# An antibody Fv against Fibrobacter ABC-three component system middle component 7

An aspartate stands out on a largely hydrophobic helix face of the target, ABC-three component system middle component 7 from Fibrobacter. The starting antibody Fv hydrogen-bonds to it through the backbone of CDR-H3.

Target sequence: MNLPDKFTTFNDSSLSKIPIVLNGIRNGMCNPVMLWEEKKENFDNISEFVEVLDILFSVGKITMDEKRGVLEYAD

Starting Fv: VH: QVQLVQSGAEVKKPGASVKVSCKVSGYNFVFRIDHWVRQAPGKGLEWMGGFIRLLGSTIYAQKFQGRVTMTEDTSTDTAYMELSSLRSEDTAVYYCATSRMFSLLFYILGPWGRGTLVTVSS VL: QSALTQPPSASGSPGQSVTISCTGTSSNIGAKTKVSWYQQHPGKAPKLMIYEVSKHASGVPDRFSGSKSGNTASLTVSGLQAEDEADYYCSSLDKAQDRTVFGTGTKVTVL

Co-folded model of the target and the binder:
């Protein structure tokens, strides 16, 4: 993923974990609570997971269906 | 016109618990994170933790781990912070504040409530 | 949990400038983390003034400016006015603790 320069202030550890989250969502794991529970052992803490979601949302790779409460792969 | 309205001042004895409420109006959004920050008299700001609405999960500062619980009631749009096993050092003003996921400003706090004074004295 | 270090007080005359330092470590200020500054008047909640080191919150005048170098962030208040008399707190994410930390606070007095 080619990230804009404005993301140079993010934790490098969080950037390396983007594929874990993106692939989970791409493969249909779109409930945010369940995604966290399934993937949390790959993260140092929940803040790192939240940062990865924030990055993916900001670059347009995921969206949120607020009515259904699910994350969606946006591509 | 987001408003955070906190519950009133409380006086507690050592060993008791306190539960402070923060009603959030004008901002009922699943991407909200509800933070709690305290300030002892004459002292600085101390972050206690945050409740991440999207995940139904919390982050607690390690100092408070085991004594603090942060929850919400979505039907009344009210956040809660409960601190147990109170000591005199827990005398402080307790603020709620919000931040927003998906804004790249996750750690930036605002708006804030007006604060709730909790006094712990024997 | 370590606080970021600020001088306890600073003062200046109306129209002059005051600079407040905020010193941390390589795990917070010295990292690629965000730095923010809050203003707090007596009896009031904190108000966000500066975020992401140097960006102004809505309605904050240009006379408030922020910067950082190494493990130290700075807030400069130029053209001091009476309403600038307040407590000022820096804040940063701490990568080692993965949480927000606040500075110890600086009381600014306008003489």

Nothing here is measured: the structures are predicted, and every effect on binding is a computational judgement drawn from how a model rates the interface. Numbering runs sequentially along each chain rather than following an antibody scheme.

The aspartate is target D54, and its partners are heavy F102, S103 and L104. CDR-H1 and CDR-H2 cover target P32, I46, F49, V50 and M64, while the light chain meets target T9, N11, D12 and N45. Each mutant is made by a script from the parent, meaning the best design so far, and is compared with it.

## The CDR-H3 tip and its surroundings

With heavy L104->V, predicted affinity decreases. The leucine lies against target F7, F10, D54 and S58. A shorter valine may be unable to span these residues, but the mutant's placement is too uncertain to tell. The starting design remains the parent.

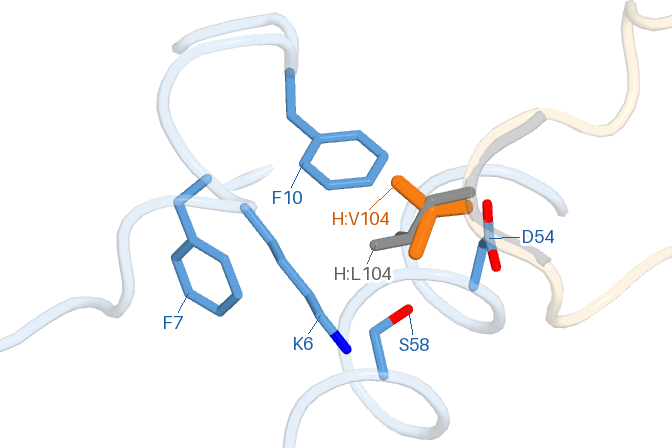
Heavy L104->V, with the old side chain in gray, the new one in orange, and target K6, F7, F10, D54 and S58 in blue. Here and below, any dashes link polar atoms that lie close in one sampled model; some don't hold up in repeat predictions, and the text doesn't count them.

Combining heavy F31->Y, L54->W and L104->I makes the modelled interaction much weaker. In the parent, heavy F31 and L54 share target M64, and heavy L54 also meets target P32. Larger rings could crowd this patch, or isoleucine could fit poorly beside target D54. The model finds no reliable arrangement, and the three effects cannot be separated.

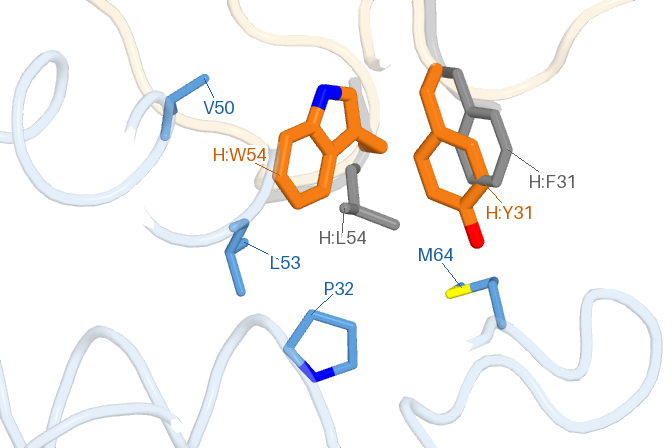
Heavy L54->W and F31->Y, laid onto the parent's pose, near target P32, V50, L53 and M64.

The mutant with heavy F102->G, light K32->L and light L93->H is superior by the score. Glycine gives up the ring's contacts with target L53, D54 and F57 but keeps the backbone hydrogen bond to D54, and heavy F31 now reaches target F57. Light position 32 loses its salt bridge to target D12 and its steady contact with target T9, while light H93 only grazes target S47. The backbone may matter more than the ring at heavy 102, though no single mutation can take the credit. All three carry forward into the new parent.

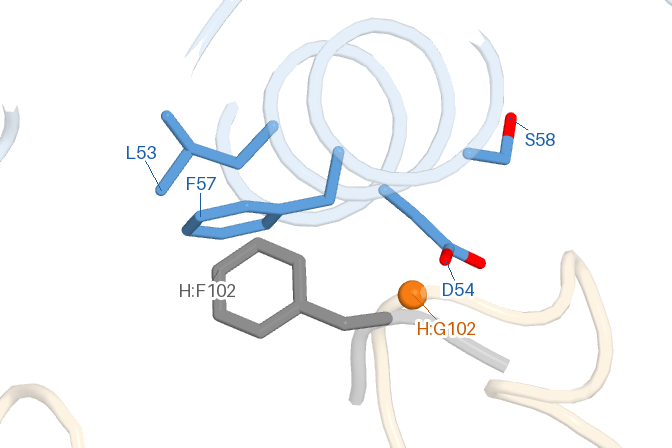
Heavy F102->G beside target L53, D54, F57 and S58.

## The CDR-H2 patch and neighbouring loops

Heavy L55->F sends computed binding sharply down. The leucine nestles among target P32, I46 and F49, whereas the mutant cannot be placed with confidence. Phenylalanine is also hydrophobic, so the likely problem is the size and flat shape of its ring.

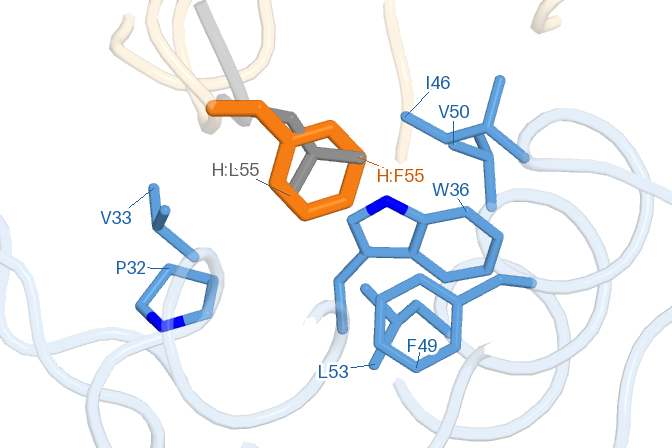
Heavy L55->F among target residues including P32, W36, I46 and F49.

Heavy G102->T and L104->Q with light T33->L give a mutant that is far less likely to bind, by the model. The parent's heavy L104 touches target K6, F10, D54, I55 and S58; glutamine merely brushes D54, and the backbone hydrogen bonds from heavy 102, 103 and 104 disappear. Heavy T102 picks up target F57 and light L33 adds target T8, without making up the difference. A polar side chain in the leucine's seat may dislodge the loop, although replacing the flexible glycine could also contribute.

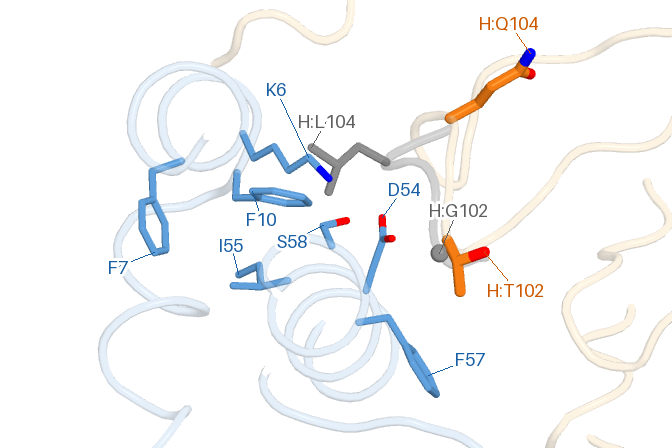
Heavy L104->Q and G102->T with target K6, F7, F10, D54, I55, F57 and S58.

Predicted affinity decreases steeply with heavy L55->R. No dependable pose emerges to replace the leucine's contacts with target P32, I46 and F49. Arginine would bring a long, charged side chain into nonpolar surroundings. Together with the phenylalanine result, this suggests a site suited to a compact aliphatic residue.

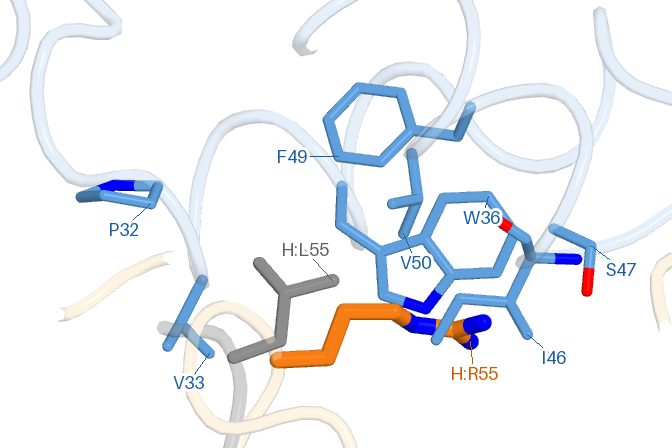
Heavy L55->R, laid onto the parent's pose, near target P32, W36, I46 and F49.

The combination of heavy I52->A, F106->L and Y107->S is far inferior by the score. In the parent, heavy I52 covers target I46 and V50, heavy F106 also leans on target V50, and heavy Y107 skims target S47. Shrinking all three may remove too much cover from this helix, but the mutant's pose is uncertain and no one mutation can be blamed.

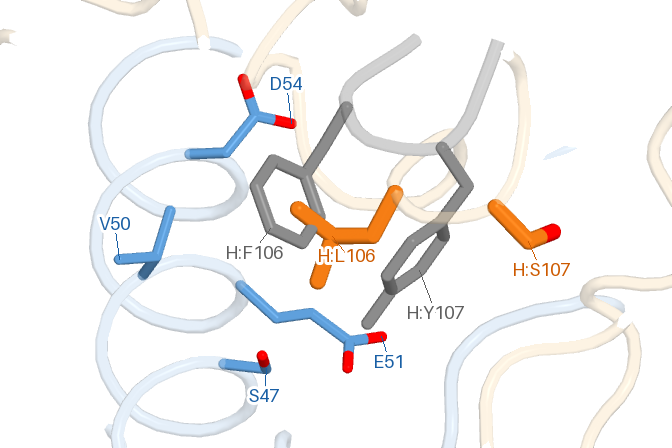
Heavy F106->L and Y107->S facing target S47, V50, E51 and D54.

With heavy L54->T, G102->A and Y107->R, the modelled interaction gets much weaker. Threonine puts a smaller, polar group where leucine meets target P32 and M64. Alanine restricts the backbone that bonds to target D54, and arginine adds a charge near target S47. Any of these could be costly, and the model offers no trustworthy structure to decide among them.

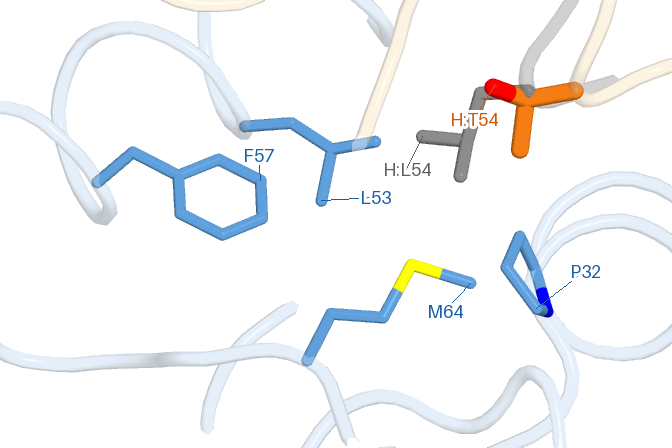
Heavy L54->T next to target P32, L53, F57 and M64.

## Along the target helix and out to its rim

Heavy F106->L, made alone, increases predicted affinity. Phenylalanine contacts only target V50, while leucine meets target V50, E51 and D54. Its neighbour, heavy Y107, now rests against target E51 and hydrogen-bonds to it. The smaller side chain plausibly lets this stretch of loop settle closer to the helix. The earlier loss in the triple mutant therefore seems to involve heavy I52->A, Y107->S or the combination. This mutant becomes the parent.

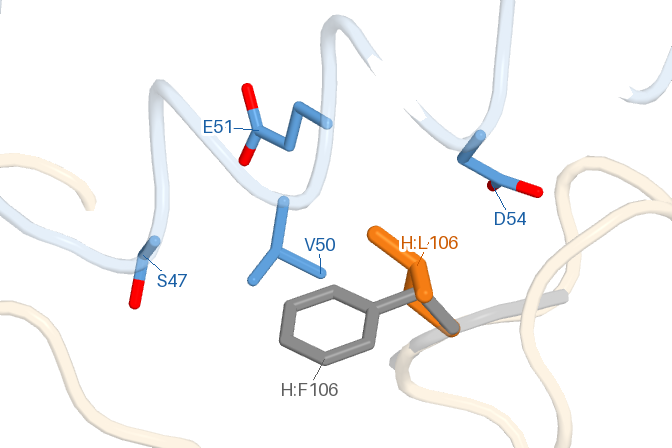
Heavy F106->L facing target S47, V50, E51 and D54.

Computed binding goes down for heavy N28->I and L54->V with light K34->Y. Heavy I28 makes glancing contact with target E66, and heavy V54 still touches target P32 and M64. Light Y34 gains a hydrogen bond to target T9 and lies against target T9 and F10, where lysine has no stable partner. These contacts do not explain the decline, a reminder that added contacts need not improve a design.

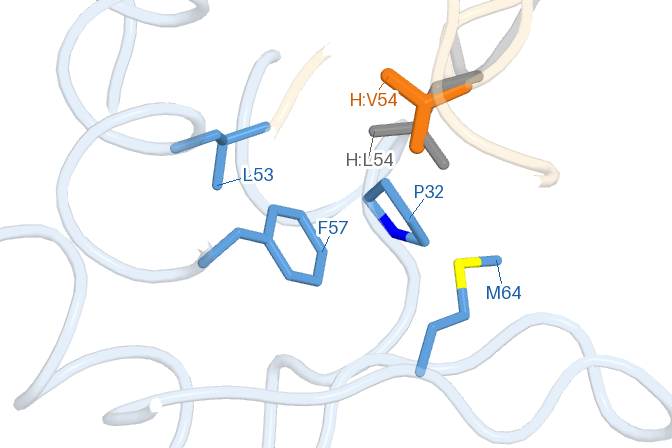
Heavy L54->V next to target P32, L53, F57 and M64.

Heavy L104->V, now made on the current parent, leaves the Fv far less likely to bind, by the model. Valine keeps the backbone hydrogen bond to target D54 and the contact with target F10, but loses the leucine's packing against target D54, I55 and S58. As valine also fares poorly in the starting design, the reach of leucine appears to matter beyond the backbone bond.

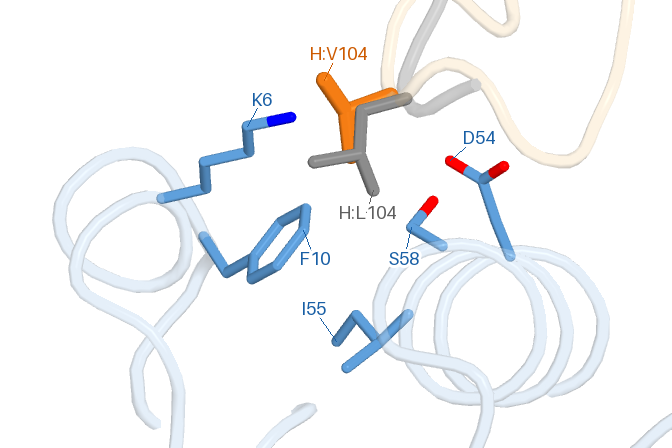
Heavy L104->V with target K6, F10, D54, I55 and S58.

## CDR-H3 side chains around target D54

Heavy L105->H leaves predicted affinity about unchanged. Both leucine and histidine make only marginal contact with target D54, so the swap probably has little to disturb. The parent is kept.

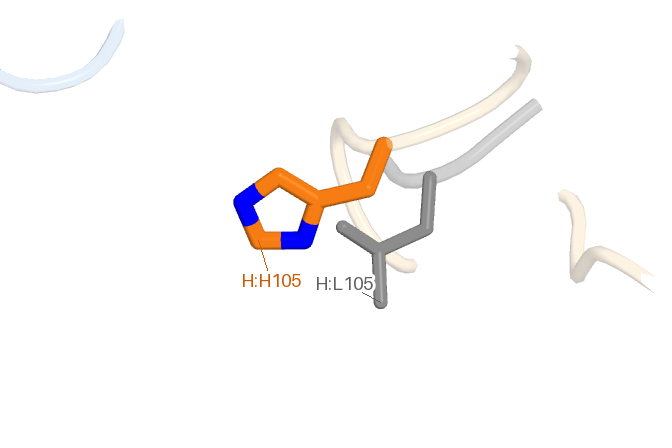
Heavy L105->H, with no target residue close enough to be drawn.

The mutant carrying heavy L54->V, heavy Y107->F and light H56->R is roughly level with the parent by the score. Heavy V54 retains target P32 but lets go of target M64. Lacking the hydroxyl, heavy F107 loses the hydrogen bond to target E51 and sits against target S47 instead. Light position 56 has no lasting contact either way. The lost interactions may be dispensable, or the mutations may offset one another, and none is carried forward.

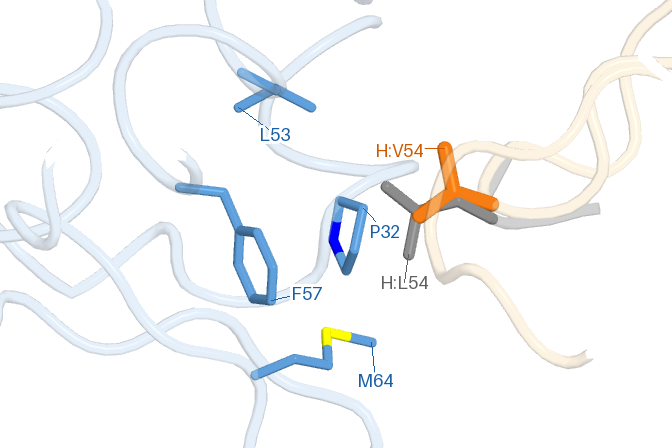
Heavy L54->V shown with target P32, L53, F57 and M64.

Computed binding holds about steady with heavy S103->K. Serine and lysine both hydrogen-bond to target D54 through the backbone, which probably explains why such different side chains are tolerated. The parent keeps its serine.

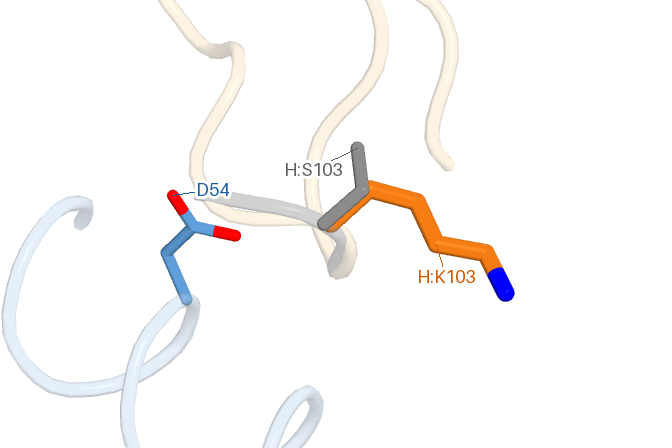
Heavy S103->K beside target D54.

Together, heavy L54->I, M101->V and L105->V weaken the modelled interaction. Methionine stretches across target V50, L53, D54 and F57, while heavy V101 has no consistent contact. Heavy I54 keeps only target P32, and heavy V105 and the unmutated heavy L106 both lose touch with target D54. The missing methionine is a plausible cause, but this mutant does not isolate it.

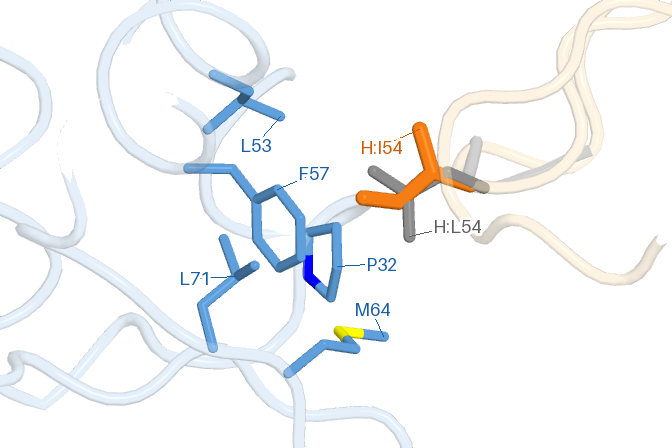
Heavy L54->I near target P32, L53, F57, M64 and L71.

Heavy M101->H alone is inferior by the score. Histidine holds none of methionine's contacts along the helix, and the effects spread. Heavy G102 loses its hydrogen bond to target D54, and heavy L104 loses target S58. Heavy F31 trades target M64 for target L53, as heavy V30 picks up M64. Since neither valine nor histidine engages the target here, a long, flexible, nonpolar side chain seems to fit best. The parent stands.

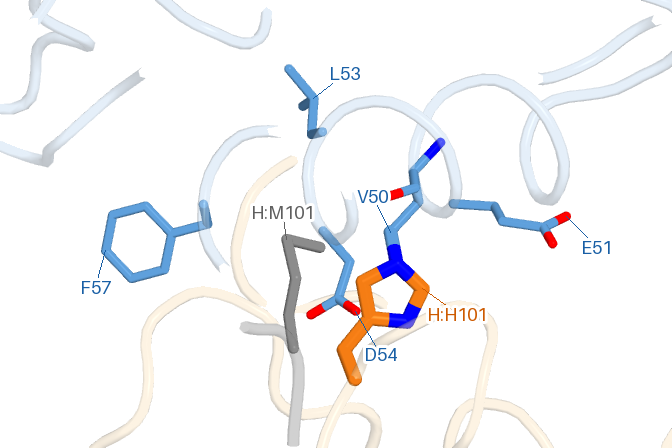
Heavy M101->H opposite target V50, E51, L53, D54 and F57.

## The whole interface

The best design overall carries heavy F102->G and F106->L with light K32->L and L93->H. It is far superior to the start by the score, and its interface is predicted with confidence. In this complex, light L32 does contact target T9, and light D98 hydrogen-bonds to target S47.

Final Fv: VH: QVQLVQSGAEVKKPGASVKVSCKVSGYNFVFRIDHWVRQAPGKGLEWMGGFIRLLGSTIYAQKFQGRVTMTEDTSTDTAYMELSSLRSEDTAVYYCATSRMGSLLLYILGPWGRGTLVTVSS VL: QSALTQPPSASGSPGQSVTISCTGTSSNIGALTKVSWYQQHPGKAPKLMIYEVSKHASGVPDRFSGSKSGNTASLTVSGLQAEDEADYYCSSHDKAQDRTVFGTGTKVTVL

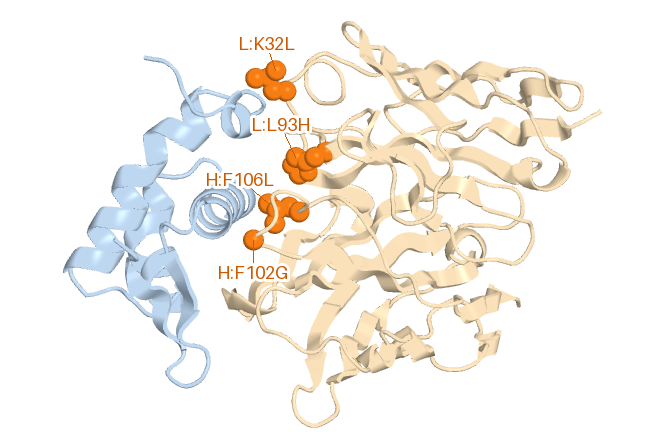
The whole final complex, with the target in pale blue, the Fv in pale orange, and side chains that differ from the start as orange spheres.

The predictions favor a binder that presents the backbone of heavy 102 to 104 to target D54 and surrounds it with well-fitted aliphatic side chains. These are leucine at heavy 104, reaching target F10, I55 and S58; methionine at heavy 101, lying along the helix; and leucine rather than phenylalanine at heavy 106, over target V50 and E51. Glycine suits heavy 102, though it is only seen to help alongside the light-chain mutations. Heavy 103 tolerates lysine, and heavy 105 tolerates histidine.

On the adjoining hydrophobic patch, the predictions favor leucine at heavy 55 against target P32, I46 and F49. Heavy F31, I52 and L54 complete that nonpolar cover, although the evidence for them comes only from combined mutations. The changes to avoid are an aromatic or a long charged residue at heavy 55, a shorter or polar one at heavy 104, and replacements at heavy 101 that lose contact with the helix.